Mutations in a nanobody designed against an Erythrobacter glutathione peroxidase

The starting design is a 126-residue nanobody (VHH), modelled against glutathione peroxidase from Erythrobacter, possibly a single domain of it. It meets the target mainly through its CDR3 loop. Structures and the effects of mutations are all computed predictions, not measurements. Numbering runs sequentially along each chain and follows no antibody scheme.

Target: MSDEKSNDVPPDHLSVNPRSPAFDAEVLQRGVGIRFKDRVRTDIEEYSISEGWVRVQAGKTVDRKGQPLTIKLTGPVEAWYEDLGDNPPVAKKE

Starting design: QVQLVESGGGLVQAGGSLRLSCAVSGRASSVSAAGWFRQAPGKEREFVAGIRWDGGDTYVADSAKGRFTISRDNAKNSVYLQMDSLKPEDTALYYCAALSSMSSGYLGLEEYYLYWGQGTQVTVSS

Here is the predicted structure of the unmutated complex.
């Protein structure tokens, strides 16, 4: 009986911003799918599953340092790796 | 893995045109946006143009506005850079690059691009 796939999920906290302590290029290069408030999203810059929030890019503007401006939205977050084919294990808050 | 392969570079006279292509293969669904960067000898690599995979929004650097057009063909998982009115200062190695599926981020920030091609040389003679 196979039951080991449930462990291969993205980390609890992840950011695409290379300056963030939550940045992880190897994780991001696997492809990470995100569901927020029951909708799949492709605009997530950072998330925390345990804390229940995401940051999304606020339009096309950047700050004085050239970083995209983001806003924080609260709600349920789920994440999975896109390199695992159909029906990957999903990280979510229990 | 996502792989990016550029093509279409070459030697062209000033005022001429070239069309660069970037084929995205492997897990193309892991890409949310693609862009073109270039590096001339002795200079830092700079953003040229970018396009979102969804919706097709584009950004073009000021140095290329009005002369370069970025486009995509989702059925072929490909991105194109049409370069018109070429100048000798456009001579550079042109790289295709892509952002992860997690975010379509700001298209002009090089450090956000995780996938890179090997580059295709464009040389514009006077």
């Amino acid at each position: 009986m196979s039951d080991e796939k449930s462990n291969d999920v993205p980390p609890d906290h992840l950011s695409v911003n290379p300056r963030s302590p939550a940045f992880d290029a190897e994780v991001l290069q696997r492809g990470v799918g995100i569901r927020f408030k029951d909708r799949v999203r492709t605009d997530i810059e950072e998330y925390s599953i345990s804390e229940g929030w995401v940051r999304v890019q606020a339009g096309k503007t950047v700050d004085r340092k050239g970083q995209p401006l983001t806003i924080k939205l609260t709600g349920p977050v789920e994440a999975w790796y896109e390199d695992l084919g159909d029906n990957p294990p999903v990280a979510k808050k229990e | 893995q996502v792989q990016l392969v550029e093509s279409g570079g070459g030697l062209v006279q000033a005022g001429g045109s070239l069309r660069l292509s970037c084929a995205v293969s492997g897990r193309a669904s892991s890409v949310s946006a693609a862009g073109w960067f270039r590096q001339a000898p002795g200079k830092e690599r700079e953003f040229v143009a970018g396009i979102r995979w969804d919706g097709g929004d584009t950004y073009v650097a000021d140095s290329a506005k009005g002369r370069f057009t970025i486009s995509r063909d989702n059925a072929k998982n490909s991105v194109y850079l049409q370069m018109d009115s070429l100048k000798p200062e456009d001579t550079a190695l042109y790289y295709c690059a892509a952002l992860s599926s997690m975010s379509s981020g700001y298209l002009g920030l090089e450090e956000y691009y995780l996938y890179w091609g090997q580059g295709t040389q464009v040389t514009v003679s006077s």

In CDR3, Met102 lies among the target's Leu14, Val16, Leu28, Val32, Ile44 and Tyr47. The binder's Glu111 forms a salt bridge with target Arg19, while its Leu114 and Tyr115 meet a helix at Gln29. Arg27 of CDR1 reaches target Arg30 and Asp83, and Tyr59 of CDR2 touches target Lys60. Every mutation below is in the binder, and each candidate is made from and compared with the running best.

Predicted binding to the target is reduced after Y112T. Tyr112 in CDR3 covers the target's Val16, Asn17, Pro18 and Pro68 and hydrogen-bonds to its Gln67. With threonine, the binder can no longer be placed reliably. A short side chain probably cannot span these loops as the ring does, and tyrosine stays.

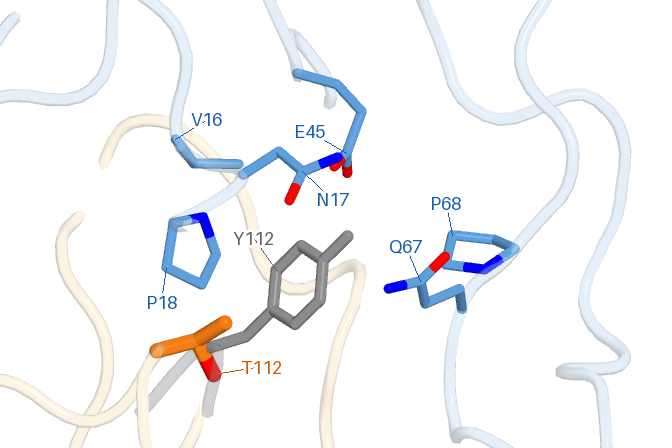
Y112T near target Val16, Asn17, Pro18, Gln67 and Pro68, with the old side chain gray, the new one orange and target residues blue. Dashes in these pictures mark polar contacts in a single prediction; the description keeps to bonds found in a majority of the models.

The D57E variant is expected to keep the affinity of the running best. Asp57 in CDR2 has no consistent partner, whereas the longer glutamate forms a salt bridge with target Lys60. An ion pair at the edge of an interface may gain little over contact with water. The mutation is not retained.

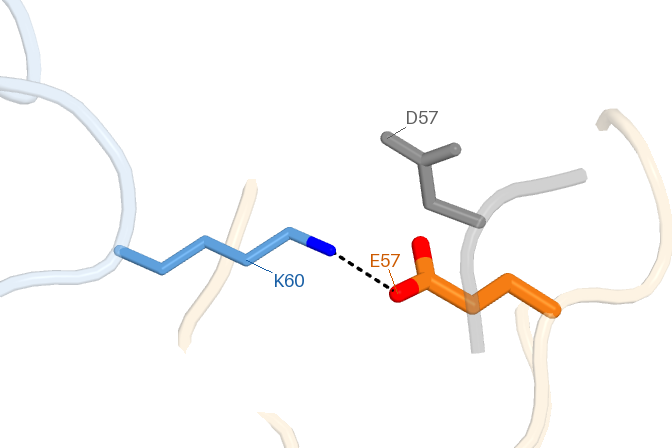
D57E beside target Lys60.

Y115W is computed to be beneficial and becomes the running best. Tyr115 in CDR3 rests against target Gln29 and hydrogen-bonds to its backbone. Tryptophan keeps the contact without the bond, and its broader ring may cover the glutamine better. Elsewhere, binder Tyr106 settles against target Gln57, and binder Arg27 loses its bond to the Gln29 backbone.

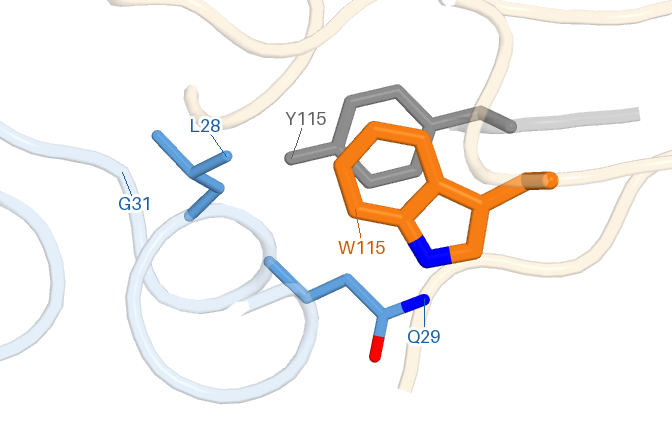
Y115W with target Leu28, Gln29 and Gly31.

Against the running best, L114F is predicted to bind far more weakly. Leu114 in CDR3 fits against the target's Phe23, Leu28 and Gln29, with a backbone hydrogen bond to the last. Phenylalanine leaves the binding arrangement uncertain. Both side chains are hydrophobic, so the rigid ring is probably the wrong shape for this spot. Leucine remains.

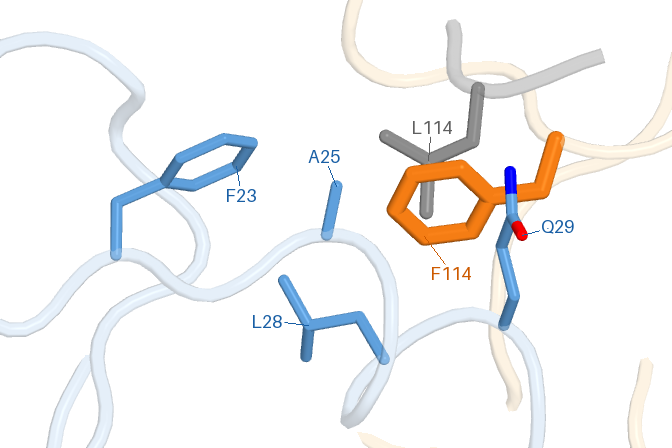
L114F with target Phe23, Ala25, Leu28 and Gln29.

Modelled binding improves after Y106T, which is carried forward. Tyr106 in CDR3 contacts the target's Gln57, Thr61, Val62 and Pro68 and hydrogen-bonds to the Thr61 backbone. Threonine only grazes target Glu45, Gln57 and Pro68. Meanwhile, binder Met102 gains contact with target Ile34 and a backbone hydrogen bond with Ile44, so any benefit may come from how the rest of the loop settles.

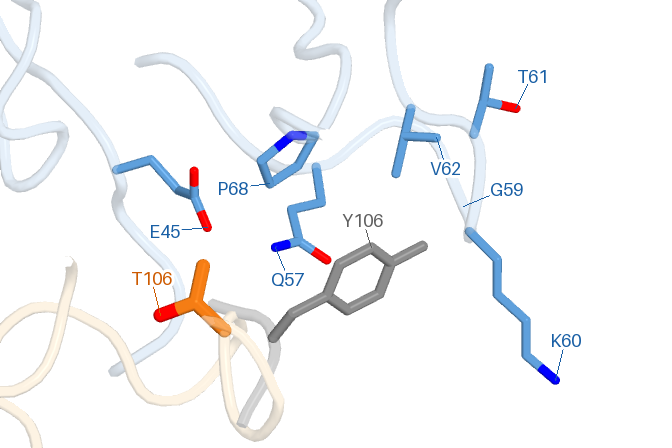
Y106T with target Glu45, Gln57, Thr61, Val62 and Pro68.

The E111S variant is predicted to lose much of its affinity. Glu111 in CDR3 lies against target Pro18, pairs with Arg19 and hydrogen-bonds to Gln67. Serine, short and neutral, keeps only a faint contact with Pro18. New hydrogen bonds from binder Thr106 and Tyr112 do not compensate, and those from binder Ser30 and Gly105 disappear. The charge and reach of glutamate both appear useful, and it is kept.

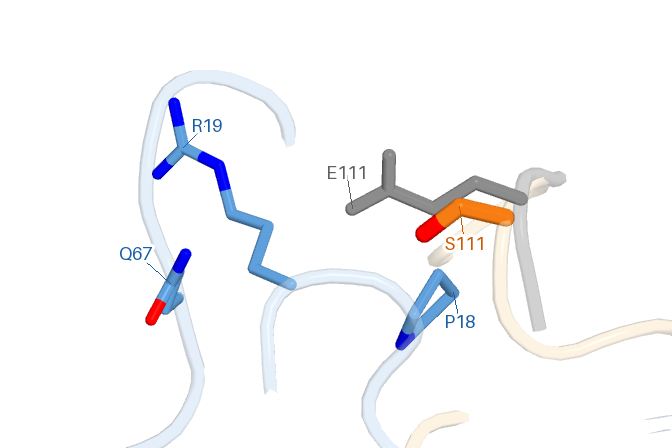
E111S with target Pro18, Arg19 and Gln67.

The paired CDR1 mutations S30V and S32G are predicted to be beneficial, and both enter the running best. Valine trades the serine's hydrogen bond to the backbone of target Arg30 for packing against target Arg30, Gly31 and Asp83. Binder position 32 makes no lasting contact before or after, though glycine could let the loop bend differently. Binder Met102 loses its Ile34 contact and its bond with Ile44. This candidate cannot assign the gain to either mutation alone.

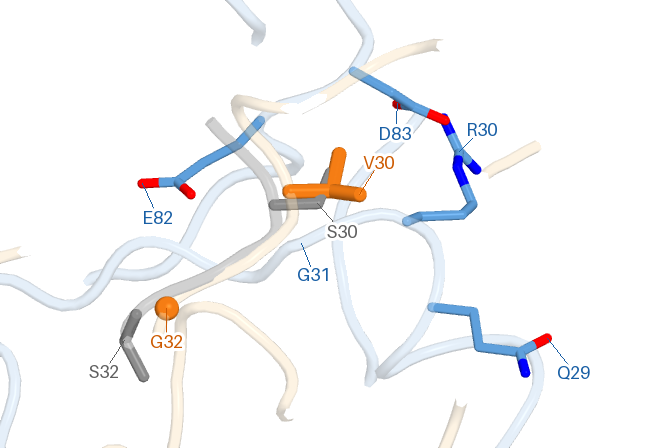
S30V and S32G with target Arg30, Gly31, Glu82 and Asp83.

The reversion W115Y is modelled as weaker than the running best. Tyrosine again touches target Gln29 and recovers the bond to its backbone, while binder Ser29 gains a bond to the backbone of target Glu82. These additions bring no net benefit, which suggests that ring surface matters more here. Tryptophan stays.

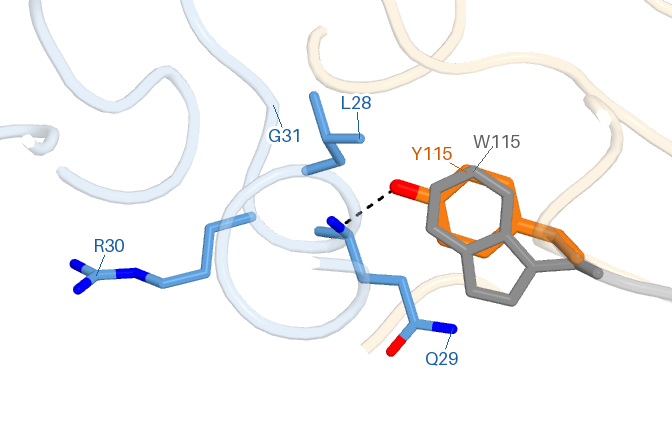
W115Y with target Leu28, Gln29, Arg30 and Gly31.

Predicted binding is essentially unchanged after T106Y. Where threonine makes only glancing contacts, the restored tyrosine lies against the target's Val16, Glu45 and Pro68 and hydrogen-bonds to Glu45. Binder Met102 regains Ile34, but binder Ser100 loses its bond to the backbone of target Leu28. The ring sits differently than before, and threonine's earlier advantage seems to depend on the surrounding sequence. Thr106 is retained.

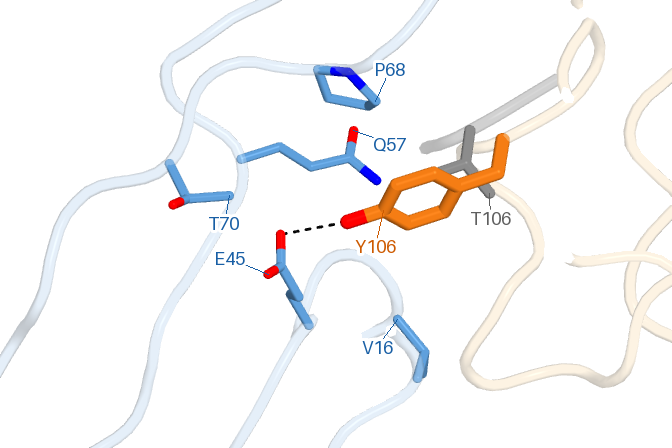
T106Y with target Val16, Glu45, Gln57 and Pro68.

The W115Q variant is expected to lose affinity and is set aside. Glutamine scarcely reaches target Gln29, against which tryptophan rests. Binder Ser29 gains its bond to target Glu82 and binder Leu114 meets target Ala25, without making up the difference. As with tyrosine, the result is consistent with a preference for a broad ring.

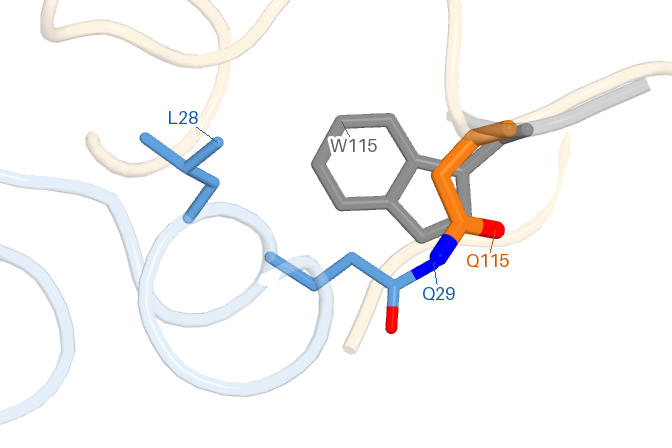
W115Q with target Leu28 and Gln29.

S101N is computed to be inconsequential. Both serine and asparagine at this CDR3 position hydrogen-bond to the backbone of target Val32. Asparagine also touches target Gly31, and binder Met102 picks up Ile34. Either small polar side chain appears adequate, and serine is left in place.

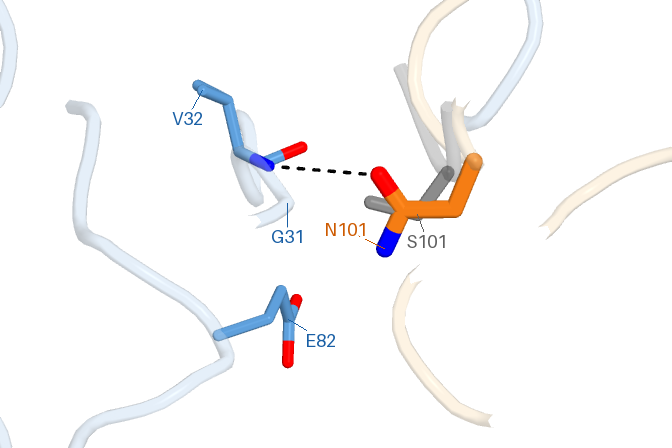
S101N with target Gly31, Val32 and Glu82.

Compared with the running best, V30L is predicted to be far weaker and is dropped. Leucine keeps contact with target Arg30 but exchanges Gly31 and Asp83 for Glu82. In CDR3, Ser100 loses hold of target Leu28 and Ser101 loses its bond to target Val32, although Met102 gains Ile34. The longer side chain may push the neighbouring loop out of position.

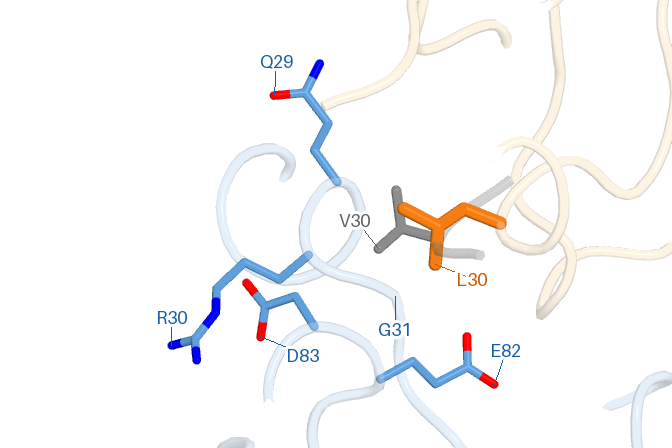
V30L with target Arg30, Gly31, Glu82 and Asp83.

Modelled binding is reduced after V30H, so valine stays. Histidine keeps valine's partners, adds target Glu82 and hydrogen-bonds to the backbone of target Arg30. Binder Met102 also gains contacts with Ile34 and Ile44. Yet binder Ser100 and Ser101 lose the same interactions as with leucine. Bulk again seems to disturb CDR3, with histidine's additional contacts perhaps softening the cost.

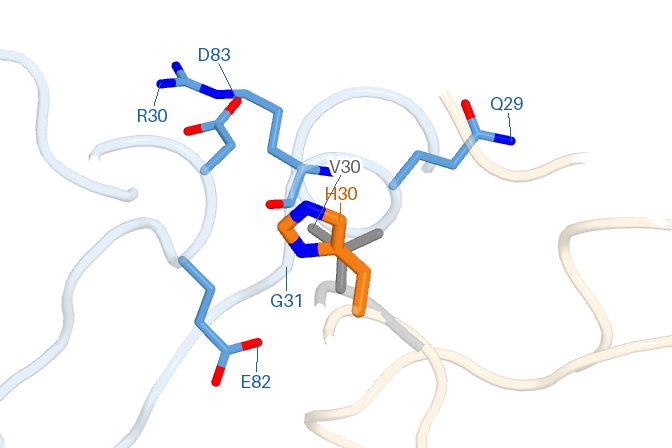
V30H with target Arg30, Gly31, Glu82 and Asp83.

The S103Y variant is predicted to gain affinity and becomes the running best. Ser103 in CDR3 touches only target Val16. Tyrosine keeps that contact, extends across target Asp43 and Glu45, and hydrogen-bonds to Glu45 and Gln57. A ring tipped with a hydroxyl plausibly suits this mixed nonpolar and polar surface. Binder Met102 also gains Ile34, and binder Ser29 and Ser104 bond to the backbones of target Glu82 and Thr42, respectively.

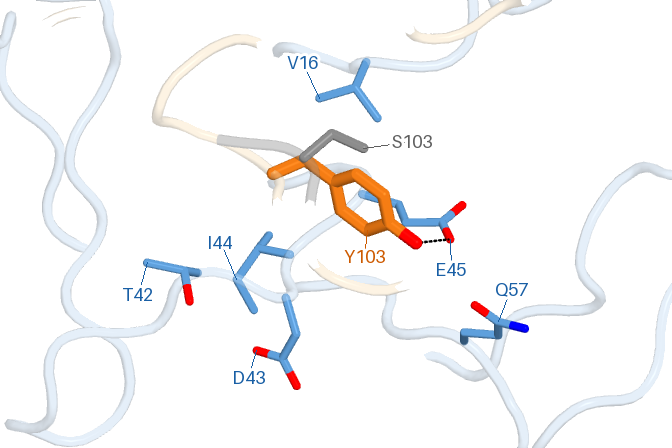
S103Y with target Val16, Asp43, Glu45 and Gln57.

Y112H is computed to be detrimental and is not kept. Tyr112 now spans the target's Val16, Asn17, Pro18, Glu45 and Pro68 and hydrogen-bonds to Glu45. Histidine retains only Val16. Together with the threonine result, this suggests that the site needs the full reach of tyrosine, which a smaller ring cannot supply.

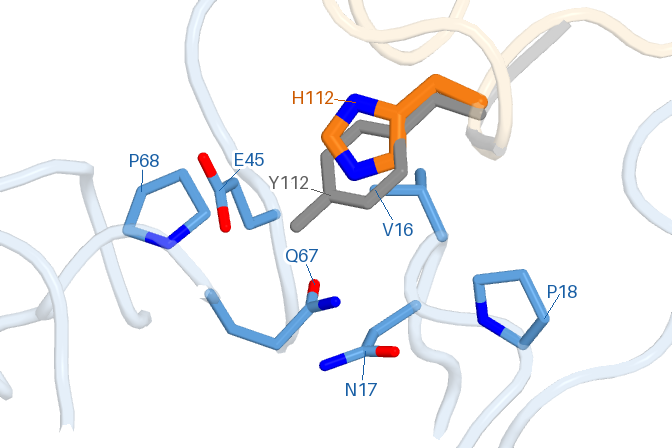
Y112H with target Val16, Asn17, Pro18, Glu45 and Pro68.

Against the running best, the CDR3 pair S100I and L114I is predicted to be far weaker, and neither is adopted. Ile100 touches target Val16 and Leu28 but lacks serine's hydrogen bond to the Leu28 backbone. Ile114 loses Leu28 and only brushes target Phe23 and Gln29. Binder Ser104 and Gly105 gain bonds to target Glu45, while CDR1 loses contacts with target Arg30, Glu82 and Asp83. The missing bond, the altered branching or both could be responsible.

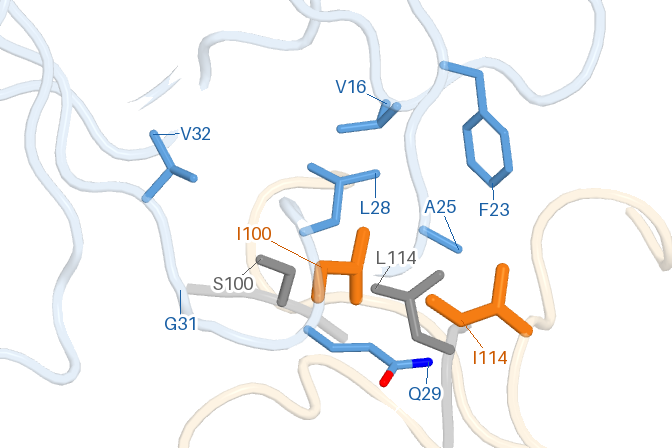
S100I and L114I with target Val16, Phe23, Leu28 and Gln29.

Predicted binding is about the same after V30S, and valine is retained. Serine gives up target Gly31 and Asp83 but touches target Arg30 and hydrogen-bonds to its backbone. Either small residue therefore serves in this background. That raises the possibility that S32G contributed to the earlier paired gain, although it is never tested alone.

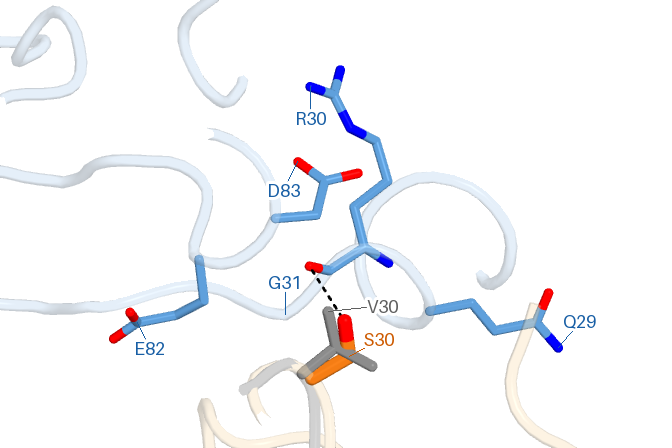
V30S with target Arg30, Gly31, Glu82 and Asp83.

The best design overall carries S30V, S32G, S103Y, Y106T and Y115W. It is predicted to bind far better than the starting design, and its interface is modelled with confidence.

Final design: QVQLVESGGGLVQAGGSLRLSCAVSGRASVVGAAGWFRQAPGKEREFVAGIRWDGGDTYVADSAKGRFTISRDNAKNSVYLQMDSLKPEDTALYYCAALSSMYSGTLGLEEYYLWWGQGTQVTVSS

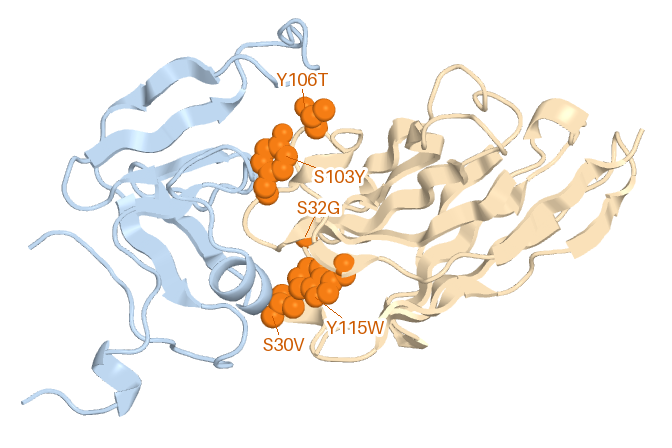
The whole final complex, with the target pale blue, the binder pale orange and side chains that differ from the start shown as orange spheres.

The predictions favor a binder whose CDR3 carries most of the interface. Met102, which is never varied, occupies the hydrophobic patch formed by the target's Leu14, Val16, Leu28, Val32, Ile34, Ile44 and Tyr47. Beside it, small polar residues at binder positions 100 and 101 bond to the target backbone. Tyrosines are favored at 103 and 112, where they cover target Val16 and hydrogen-bond to Glu45, and glutamate at 111, opposite target Arg19. The target helix bearing Leu28 and Gln29 is best met by leucine at 114 and tryptophan at 115. In CDR1, position 30 favors a small residue, valine or serine, with glycine retained at 32.

The predictions argue against leucine or histidine at binder position 30, shorter side chains at 111 or 112, phenylalanine at 114, tyrosine or glutamine at 115, and isoleucines at 100 and 114 together. Positions 57, 101 and 106 tolerate the alternatives tried, and added contacts there do not by themselves improve predicted binding.